The target was a bacterial DUF4398 domain-containing protein.

Target sequence: MYRYISGIVVLSMLWSGTALGAGVSRETAERIRQLGDIAATMAKGKSAEYAKDLLDVAQATITAAQAAITAGNEKEALQKAELADLQLKVADAKGAEKDLSEQVAVRRSELKKLEAQLERYRQGEEN

Starting binder: SFESEEDIAEKIKKIKEEHKELKKKIKSKANQIIAILRKMKRRDGKDDPELAKIIDKLIKALNELIEELKD

Predicted starting complex, target first:
């Protein structure tokens, strides 16, 4: 009983600036803004080259999360934020895998060069 | 010469080991993300078939990524 009374008063004071009191928390809105910044940064990097389709899907999820904020739907905003975060993590993993695949291809060329150098060394030692 | 056949062979070994370690790190991260996605599917996907479908596609993409990193 005392918990309800204290909780109601504290929540009302904290939310008096948000108009509805039952809207999206500042923390949730800030998280969605941060996800937008992360997605924009990834869109400028190599992840955009390797995972463009998933980045596009993540941006759509972030837009849906922003719409949930506007609608005051905390549950939907949190769900979309969690999904967008996971979509961005998968996109980052895809980018890392493709970058590694390109590094392996370059290193294979380097290995061929080293093997050719070894062959020249053997020929030089036999002189 | 200063650089021996053994020095060049060691460079080759180090390059291969670096790639192996990077693959291991990416696979570990992918498996961690899969675990989180499965938890989310159990929690939120039963009543939201569209979300479950999205999660399944993400898990599939991660499993394909892990398969591509196989030695």
């Amino acid at each position: 009983m005392y918990r309800y009374i204290s909780g109601i008063v504290v929540l009302s004071m904290l939310w008096s600036g948000t108009a509805l009191g039952a809207g999206v928390s500042r923390e949730t809105a800030e998280r969605i803004r941060q996800l937008g910044d992360i997605a924009a940064t990834m869109a400028k990097g190599k992840s955009a080259e390797y995972a463009k389709d998933l980045l596009d899907v993540a941006q759509a999820t972030i837009t849906a999360a922003q719409a949930a904020i506007t609608a005051g739907n905390e549950k939907e905003a949190l769900q979309k934020a969690e999904l967008a975060d996971l979509q961005l993590k998968v996109a980052d993993a895809k980018g890392a895998e493709k970058d590694l695949s390109e590094q392996v291809a370059v290193r294979r060329s380097e290995l061929k060069k080293l093997e050719a150098q070894l062959e020249r060394y053997r020929q030089g030692e036999e002189n | 010469s200063f650089e021996s056949e053994e020095d060049i062979a060691e460079k080759i070994k180090k390059i291969k080991e670096e790639h192996k370690e990077l693959k291991k790190k990416i696979k570990s991260k992918a498996n961690q993300i899969i675990a989180i996605l499965r938890k989310m599917k159990r929690r939120d996907g039963k009543d939201d078939p569209e979300l479950a479908k999205i999660i399944d596609k993400l898990i599939k993409a991660l499993n394909e990524l892990i398969e591509e990193l196989k030695d």

All structures and outcomes described here were computed predictions, and none was measured experimentally.

## Mutant 1

The binder received arginine in place of Glu3, proline in place of Glu5 and alanine in place of Leu51. The old residues had respectively grazed the target's Tyr121 and rested on its Leu118 and Leu83. Binding was predicted to diminish sharply. Arg3 found no steady partner, Pro5 moved onto Tyr121, and Ala51 hardly reached Leu83. Lost hydrophobic packing may have contributed.

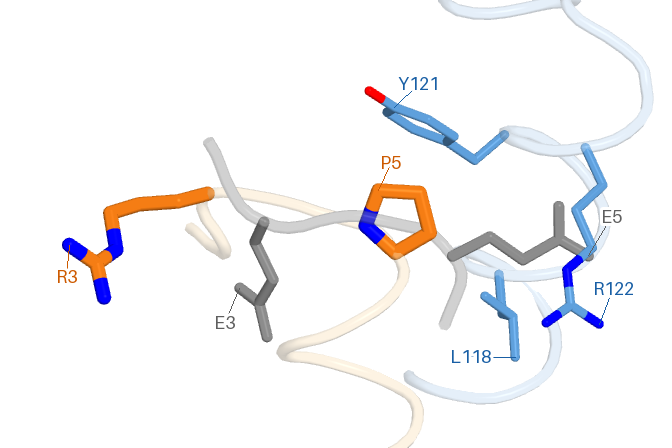
Proline in place of Glu5 and arginine in place of Glu3 near target Leu118, Tyr121 and Arg122, with old side chains gray, new ones orange and target residues blue. Only one of the repeated predictions is pictured each time, with dashes for its possible hydrogen bonds; the text counts only contacts that most of the models share.

## Mutant 2

Valine went in place of Leu37, a first-helix residue lying against the target's Leu86. This alone was predicted to diminish binding greatly. Val37 only brushed Leu86, suggesting that leucine's reach mattered.

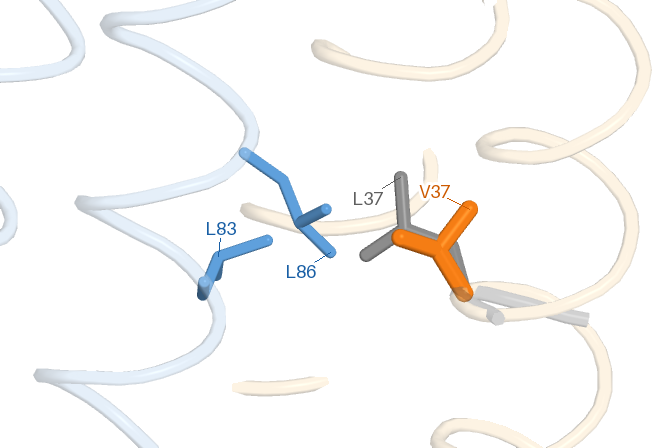
Valine in place of Leu37 near target Leu83 and Leu86, with the old binder overlaid on the new pose.

## Mutant 3

The first helix took glutamate in place of Lys11, proline in place of Lys16 and threonine in place of Arg43. These had respectively touched the target's Leu114, skimmed its Leu111 and formed a salt bridge with its Glu82. Predicted binding diminished steeply. Glu11 paired with target Arg107, but Pro16 and Thr43 held no steady contacts. A mid-helix proline and the lost bridge were both plausible causes.

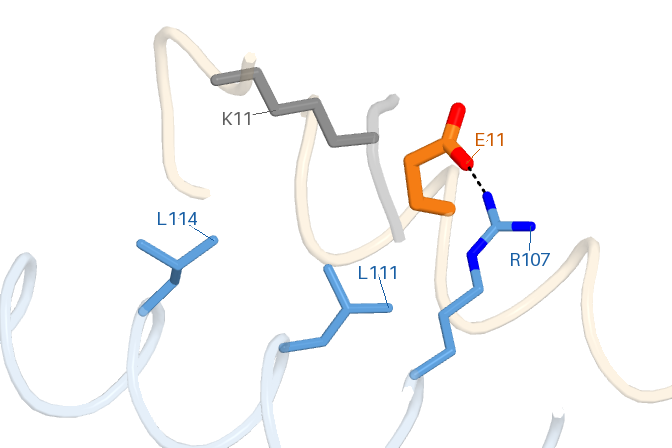
Glutamate in place of Lys11 near target Arg107, Leu111 and Leu114.

## Mutant 4

Alanine in place of Leu22, phenylalanine in place of Leu62 and valine in place of Leu65 altered both helices. Leu22 had covered target Leu100, Leu62 target Val90, and Leu65 target Ala93, Lys94 and Glu97. The combination was predicted to diminish binding severely. The binder could not be placed reliably, leaving no contacts to explain the loss.

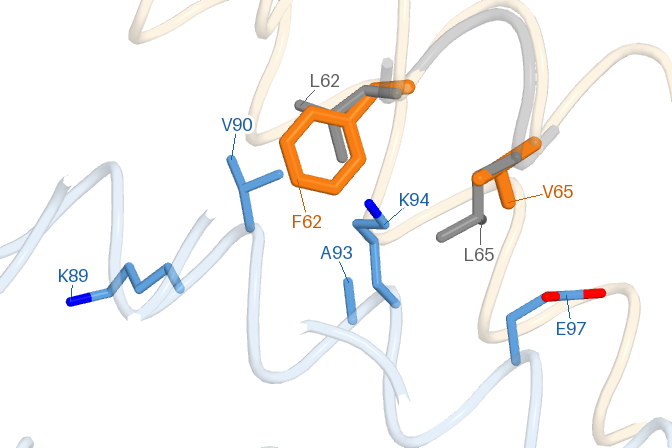
Valine in place of Leu65 and phenylalanine in place of Leu62, overlaid on the earlier pose near target Val90, Ala93, Lys94 and Glu97.

## Mutant 5

Arginine went in place of Lys23, which lay on target Leu100, and lysine in place of Arg43, the partner of target Glu82. Although both kept their charge, modelled binding diminished greatly. Arg23 still met Leu100, whereas Lys43 scarcely reached Glu82, hinting that the bridge needed arginine's longer, forked side chain.

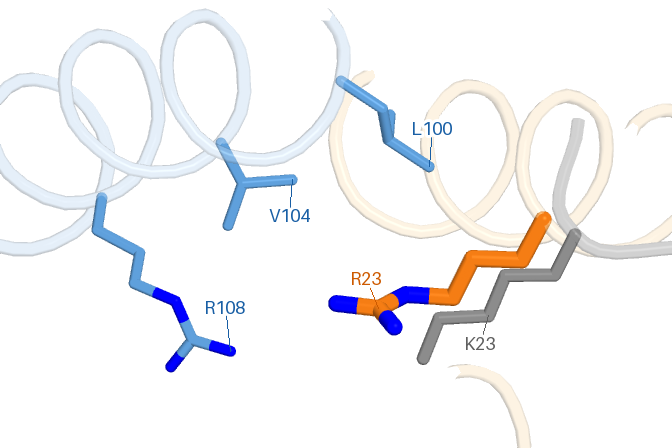
Arginine in place of Lys23 near target Leu100, Val104 and Arg108.

## Mutant 6

Glutamate in place of Lys29 and glutamine in place of Arg43 changed the salt-bridge partners of the target's Asp92 and Glu82. The pair was predicted to diminish binding heavily, and no trustworthy pose emerged. Removing two attractions while setting an acid opposite Asp92 was a likely reason.

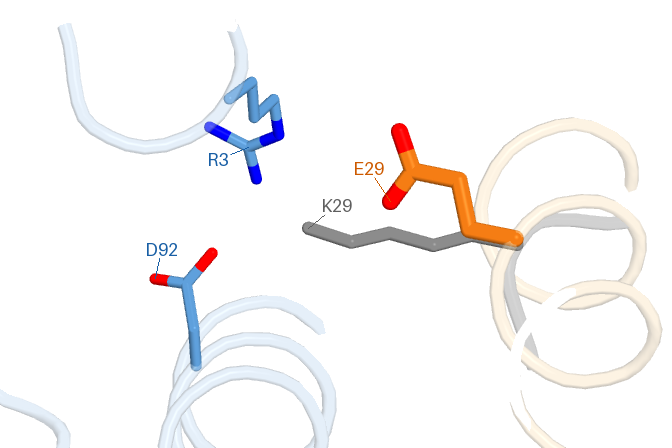
Glutamate in place of Lys29, with target Arg3 and Asp92.

## Mutant 7

This mutant carried proline in place of Glu3, aspartate in place of Glu5 and phenylalanine in place of Leu69, previously beside the target's Tyr121, Leu118 and Glu97 respectively. It was predicted to diminish binding. Asp5 bridged to target Arg122 and Phe69 added target Leu100, but Pro3 had no stable contact. Binder Ile8 and Ile12 also lost target Tyr121 and Leu114, perhaps outweighing the gains.

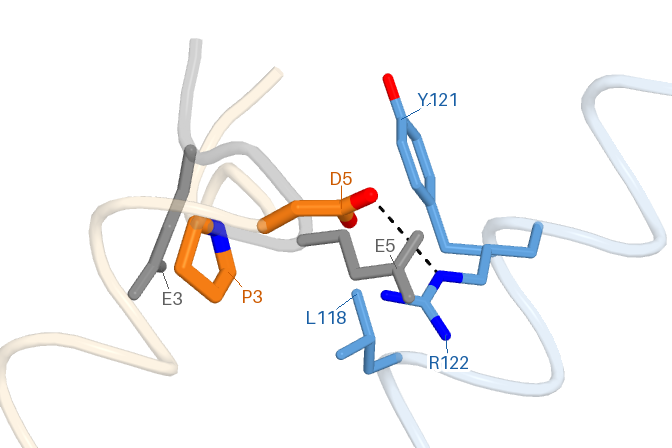
Aspartate in place of Glu5 and proline in place of Glu3 near target Leu118, Tyr121 and Arg122.

## Mutant 8

The sole mutation was arginine in place of Glu5, which leaned on target Leu118 early in the first helix. Computed binding diminished sharply. Arg5 kept that contact, but binder Ile8, Ile12 and Leu65 lost target Tyr121, Leu114 and Lys94 respectively. Repulsion from the target's nearby Arg122 may have unsettled the helix.

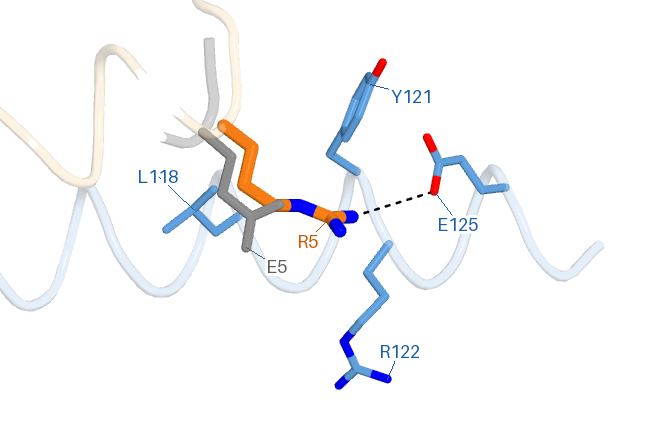
Arginine in place of Glu5 near target Leu118, Tyr121, Arg122 and Glu125.

## Mutant 9

Tyrosine went in place of Arg43, this time changing only the partner of target Glu82. It was predicted to diminish binding greatly, and the pose became uncertain. Together with the threonine, lysine and glutamine mutants, this suggested that the arginine salt bridge was an anchor.

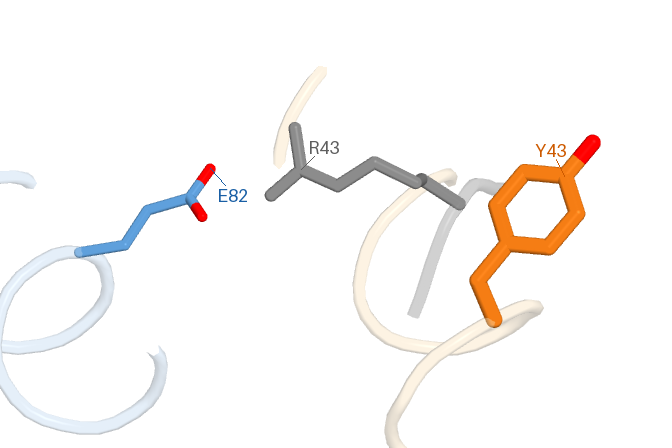
Tyrosine in place of Arg43, with target Glu82.

## Mutant 10

Leucine in place of Glu3 accompanied valine in place of Ile8. Glu3, in the opening loop, had grazed target Tyr121, while Ile8 met the target's Leu114, Gln117, Leu118 and Tyr121. The pair was predicted to boost binding and displaced the starting binder as the current lead. Leu3 made a backbone hydrogen bond to Tyr121, Val8 kept both leucine contacts, and binder Lys11 gained a salt bridge with target Glu110. The helix end may have seated better, though neither mutation could be credited alone.

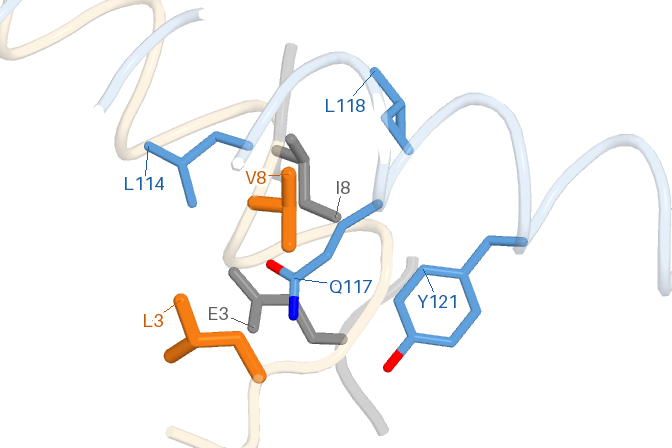
Valine in place of Ile8 and leucine in place of Glu3 near target Leu114, Gln117, Leu118 and Tyr121.

## Mutant 11

The current lead received leucine in place of Ile12, which nestled against the target's Leu111, Leu114 and Glu115. Predicted binding diminished steeply. Leu12 retained only Leu111, binder Val8 left target Leu118, and the newly gained hydrogen bond and salt bridge disappeared. Since the two residues are isomers, the position of the branch probably mattered.

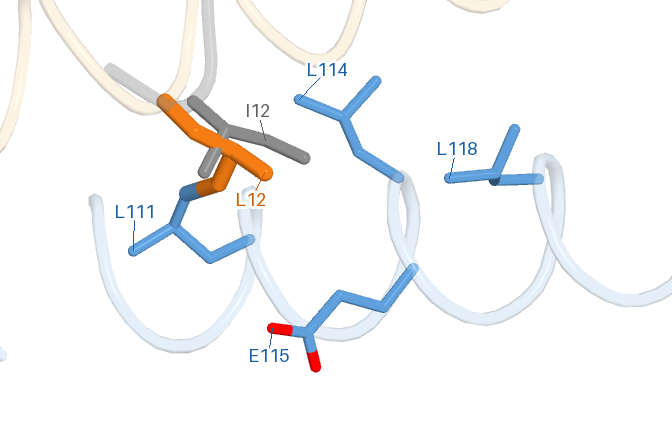
Leucine in place of Ile12 near target Leu111, Leu114, Glu115 and Leu118.

## Mutant 12

Next came lysine in place of Ile36, a first-helix contact for target Leu86. This was predicted to boost binding and joined the current lead. Lys36 still lay on Leu86, and binder Met40 gained target Gln79. Lysine's hydrocarbon stem presumably preserved the packing, but the contacts did not clearly explain the gain.

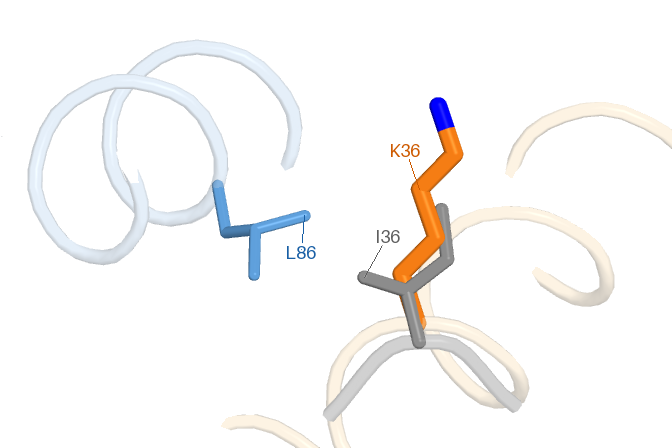
Lysine in place of Ile36 beside target Leu86.

## Mutant 13

This mutant combined asparagine in place of Glu5, glycine in place of Ile15 and leucine in place of Lys23. Glu5 by now touched target Leu118 and Tyr121 and bridged to Arg122; Ile15 covered target Arg107 and Leu111, and Lys23 target Leu100. Binding was predicted to diminish severely. Asn5 kept only Leu118, Gly15 merely skimmed Arg107, and Leu23 stayed on Leu100. The binder's Leu3 hydrogen bond and Lys11 bridge also went. Lost charge pairing and a helix-loosening glycine could both have contributed.

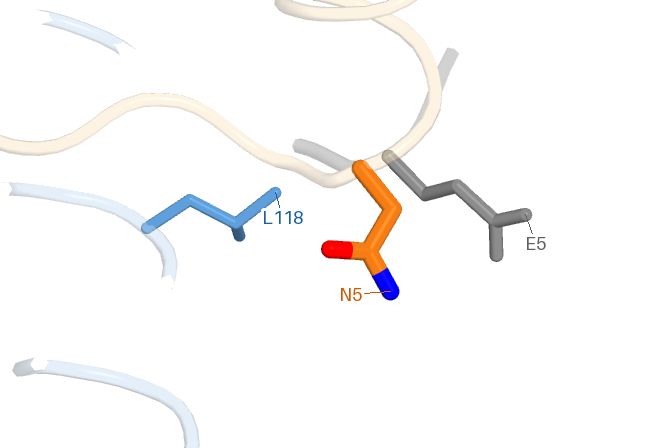
Asparagine in place of Glu5 near target Leu118, with the old binder overlaid on the new pose.

## Mutant 14

Glutamate went in place of Leu22, arginine in place of Asn31 and isoleucine in place of Leu65. Leu22 had touched target Leu100, Asn31 nothing consistently, and Leu65 target Ala93, Lys94 and Glu97. Together they were predicted to boost binding, and all three entered the current lead. Their contacts were unchanged, so the reason remained unclear.

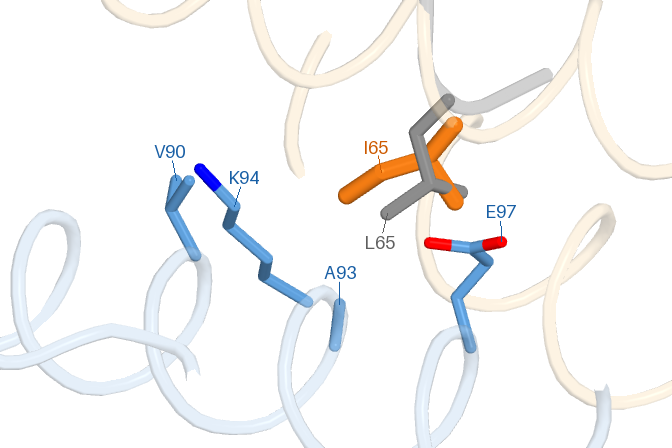
Isoleucine in place of Leu65 near target Val90, Ala93, Lys94 and Glu97.

## Mutant 15

The first helix took valine in place of Ile33, phenylalanine in place of Met40 and threonine in place of Asp44. Ile33 had met target Lys89, Met40 had covered target Gln79, Glu82 and Leu83, and Asp44 had sat near the like-charged Glu82. Predicted binding was about the same, so the current lead stayed. Val33 kept Lys89, Phe40 added target Leu86, and Thr44 removed the close pair of acids. Either these changes mattered little or they offset one another.

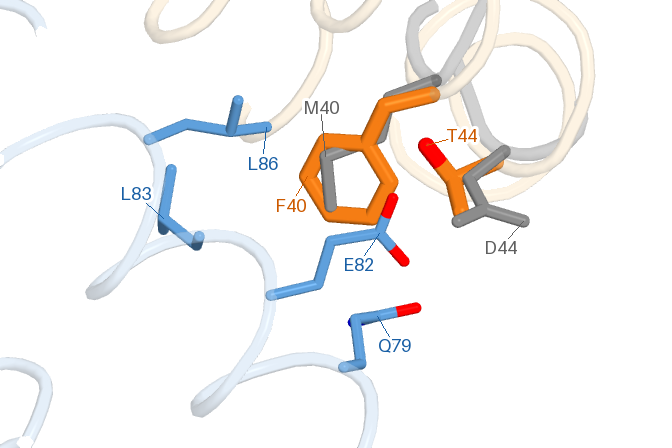
Phenylalanine in place of Met40 and threonine in place of Asp44 near target Gln79, Glu82, Leu83 and Leu86.

## Mutant 16

Methionine in place of Leu37 and alanine in place of Leu51 changed residues resting on the target's Leu86 and Leu83. Modelled binding diminished greatly. Met37 still reached Leu86, but Ala51 had no lasting contact, making the shortened side chain the likelier cause.

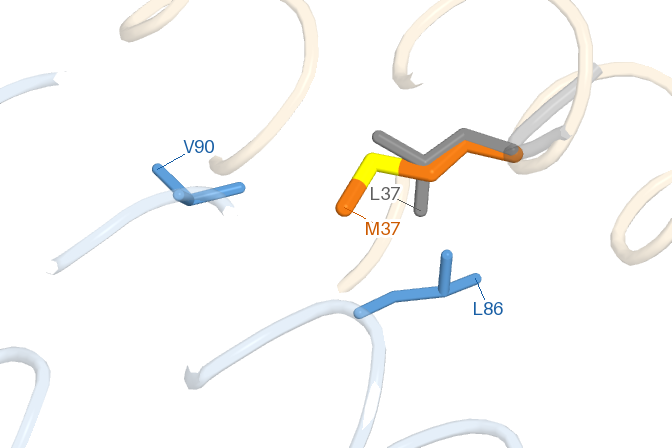
Methionine in place of Leu37 near target Leu86 and Val90.

## Mutant 17

Serine went in place of Met40, alanine in place of Leu51 and phenylalanine in place of Leu62. Met40 and Leu51 had shared the patch around target Leu83, while Leu62 lay on target Val90. The set was predicted to diminish binding sharply. The binder shifted: Ser40 made only glancing contacts, Ala51 moved to target Leu86, and Phe62 to target Ala93, Ala96, Glu97 and Leu100. Shrinking two side chains while enlarging another may have pushed the helices out of register.

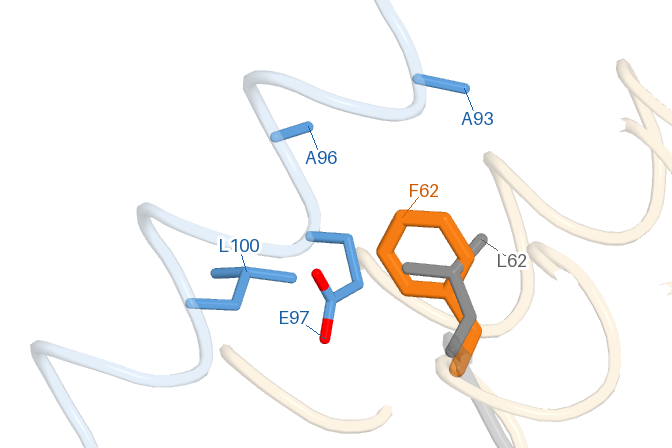
Phenylalanine in place of Leu62 near target Ala93, Ala96, Glu97 and Leu100, with the old binder overlaid on the new pose.

## What the predictions favored

Mutant 14 was the best overall, predicted to boost binding greatly over the start. It carried Leu3, Val8, Glu22, Arg31, Lys36 and Ile65.

Final binder: SFLSEEDVAEKIKKIKEEHKEEKKKIKSKARQIIAKLRKMKRRDGKDDPELAKIIDKLIKALNEIIEELKD

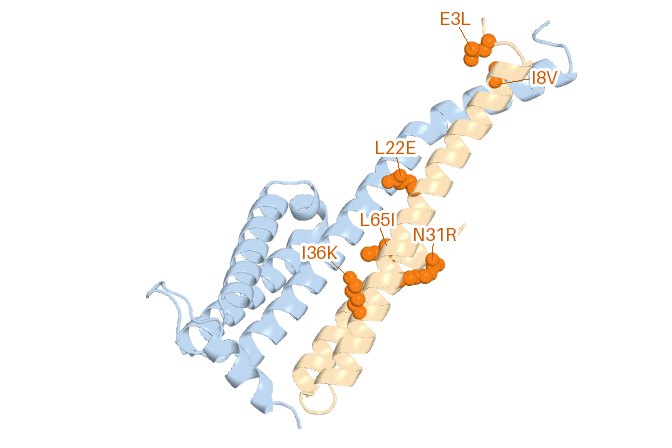
The final complex, with the target pale blue, the binder pale orange and side chains differing from the start as orange spheres.

The predictions favored a long, closely fitted hydrophobic stripe. At one end, binder Val8, Ile12 and Ile15 covered the target's Leu111, Leu114 and Leu118. In the middle, binder Ile26 met target Leu100, Leu58 and Leu62 met target Val90, and Ile65 met target Ala93. At the other end, binder Lys36, Leu37, Met40 and Leu51 covered the target's Leu83 and Leu86. Complementary charges lined this stripe, with binder Arg43, Lys29, Lys11, Lys16 and Glu5 pairing respectively with target Glu82, Asp92, Glu110, Glu115 and Arg122.

Single mutations gave the clearest predicted preferences: isoleucine at binder position 12, lysine at 36, leucine at 37, arginine at 43, and no arginine at 5. Combined mutations argued more tentatively against alanine at 51, phenylalanine at 62, an acid at 29, and proline or glycine within the first helix.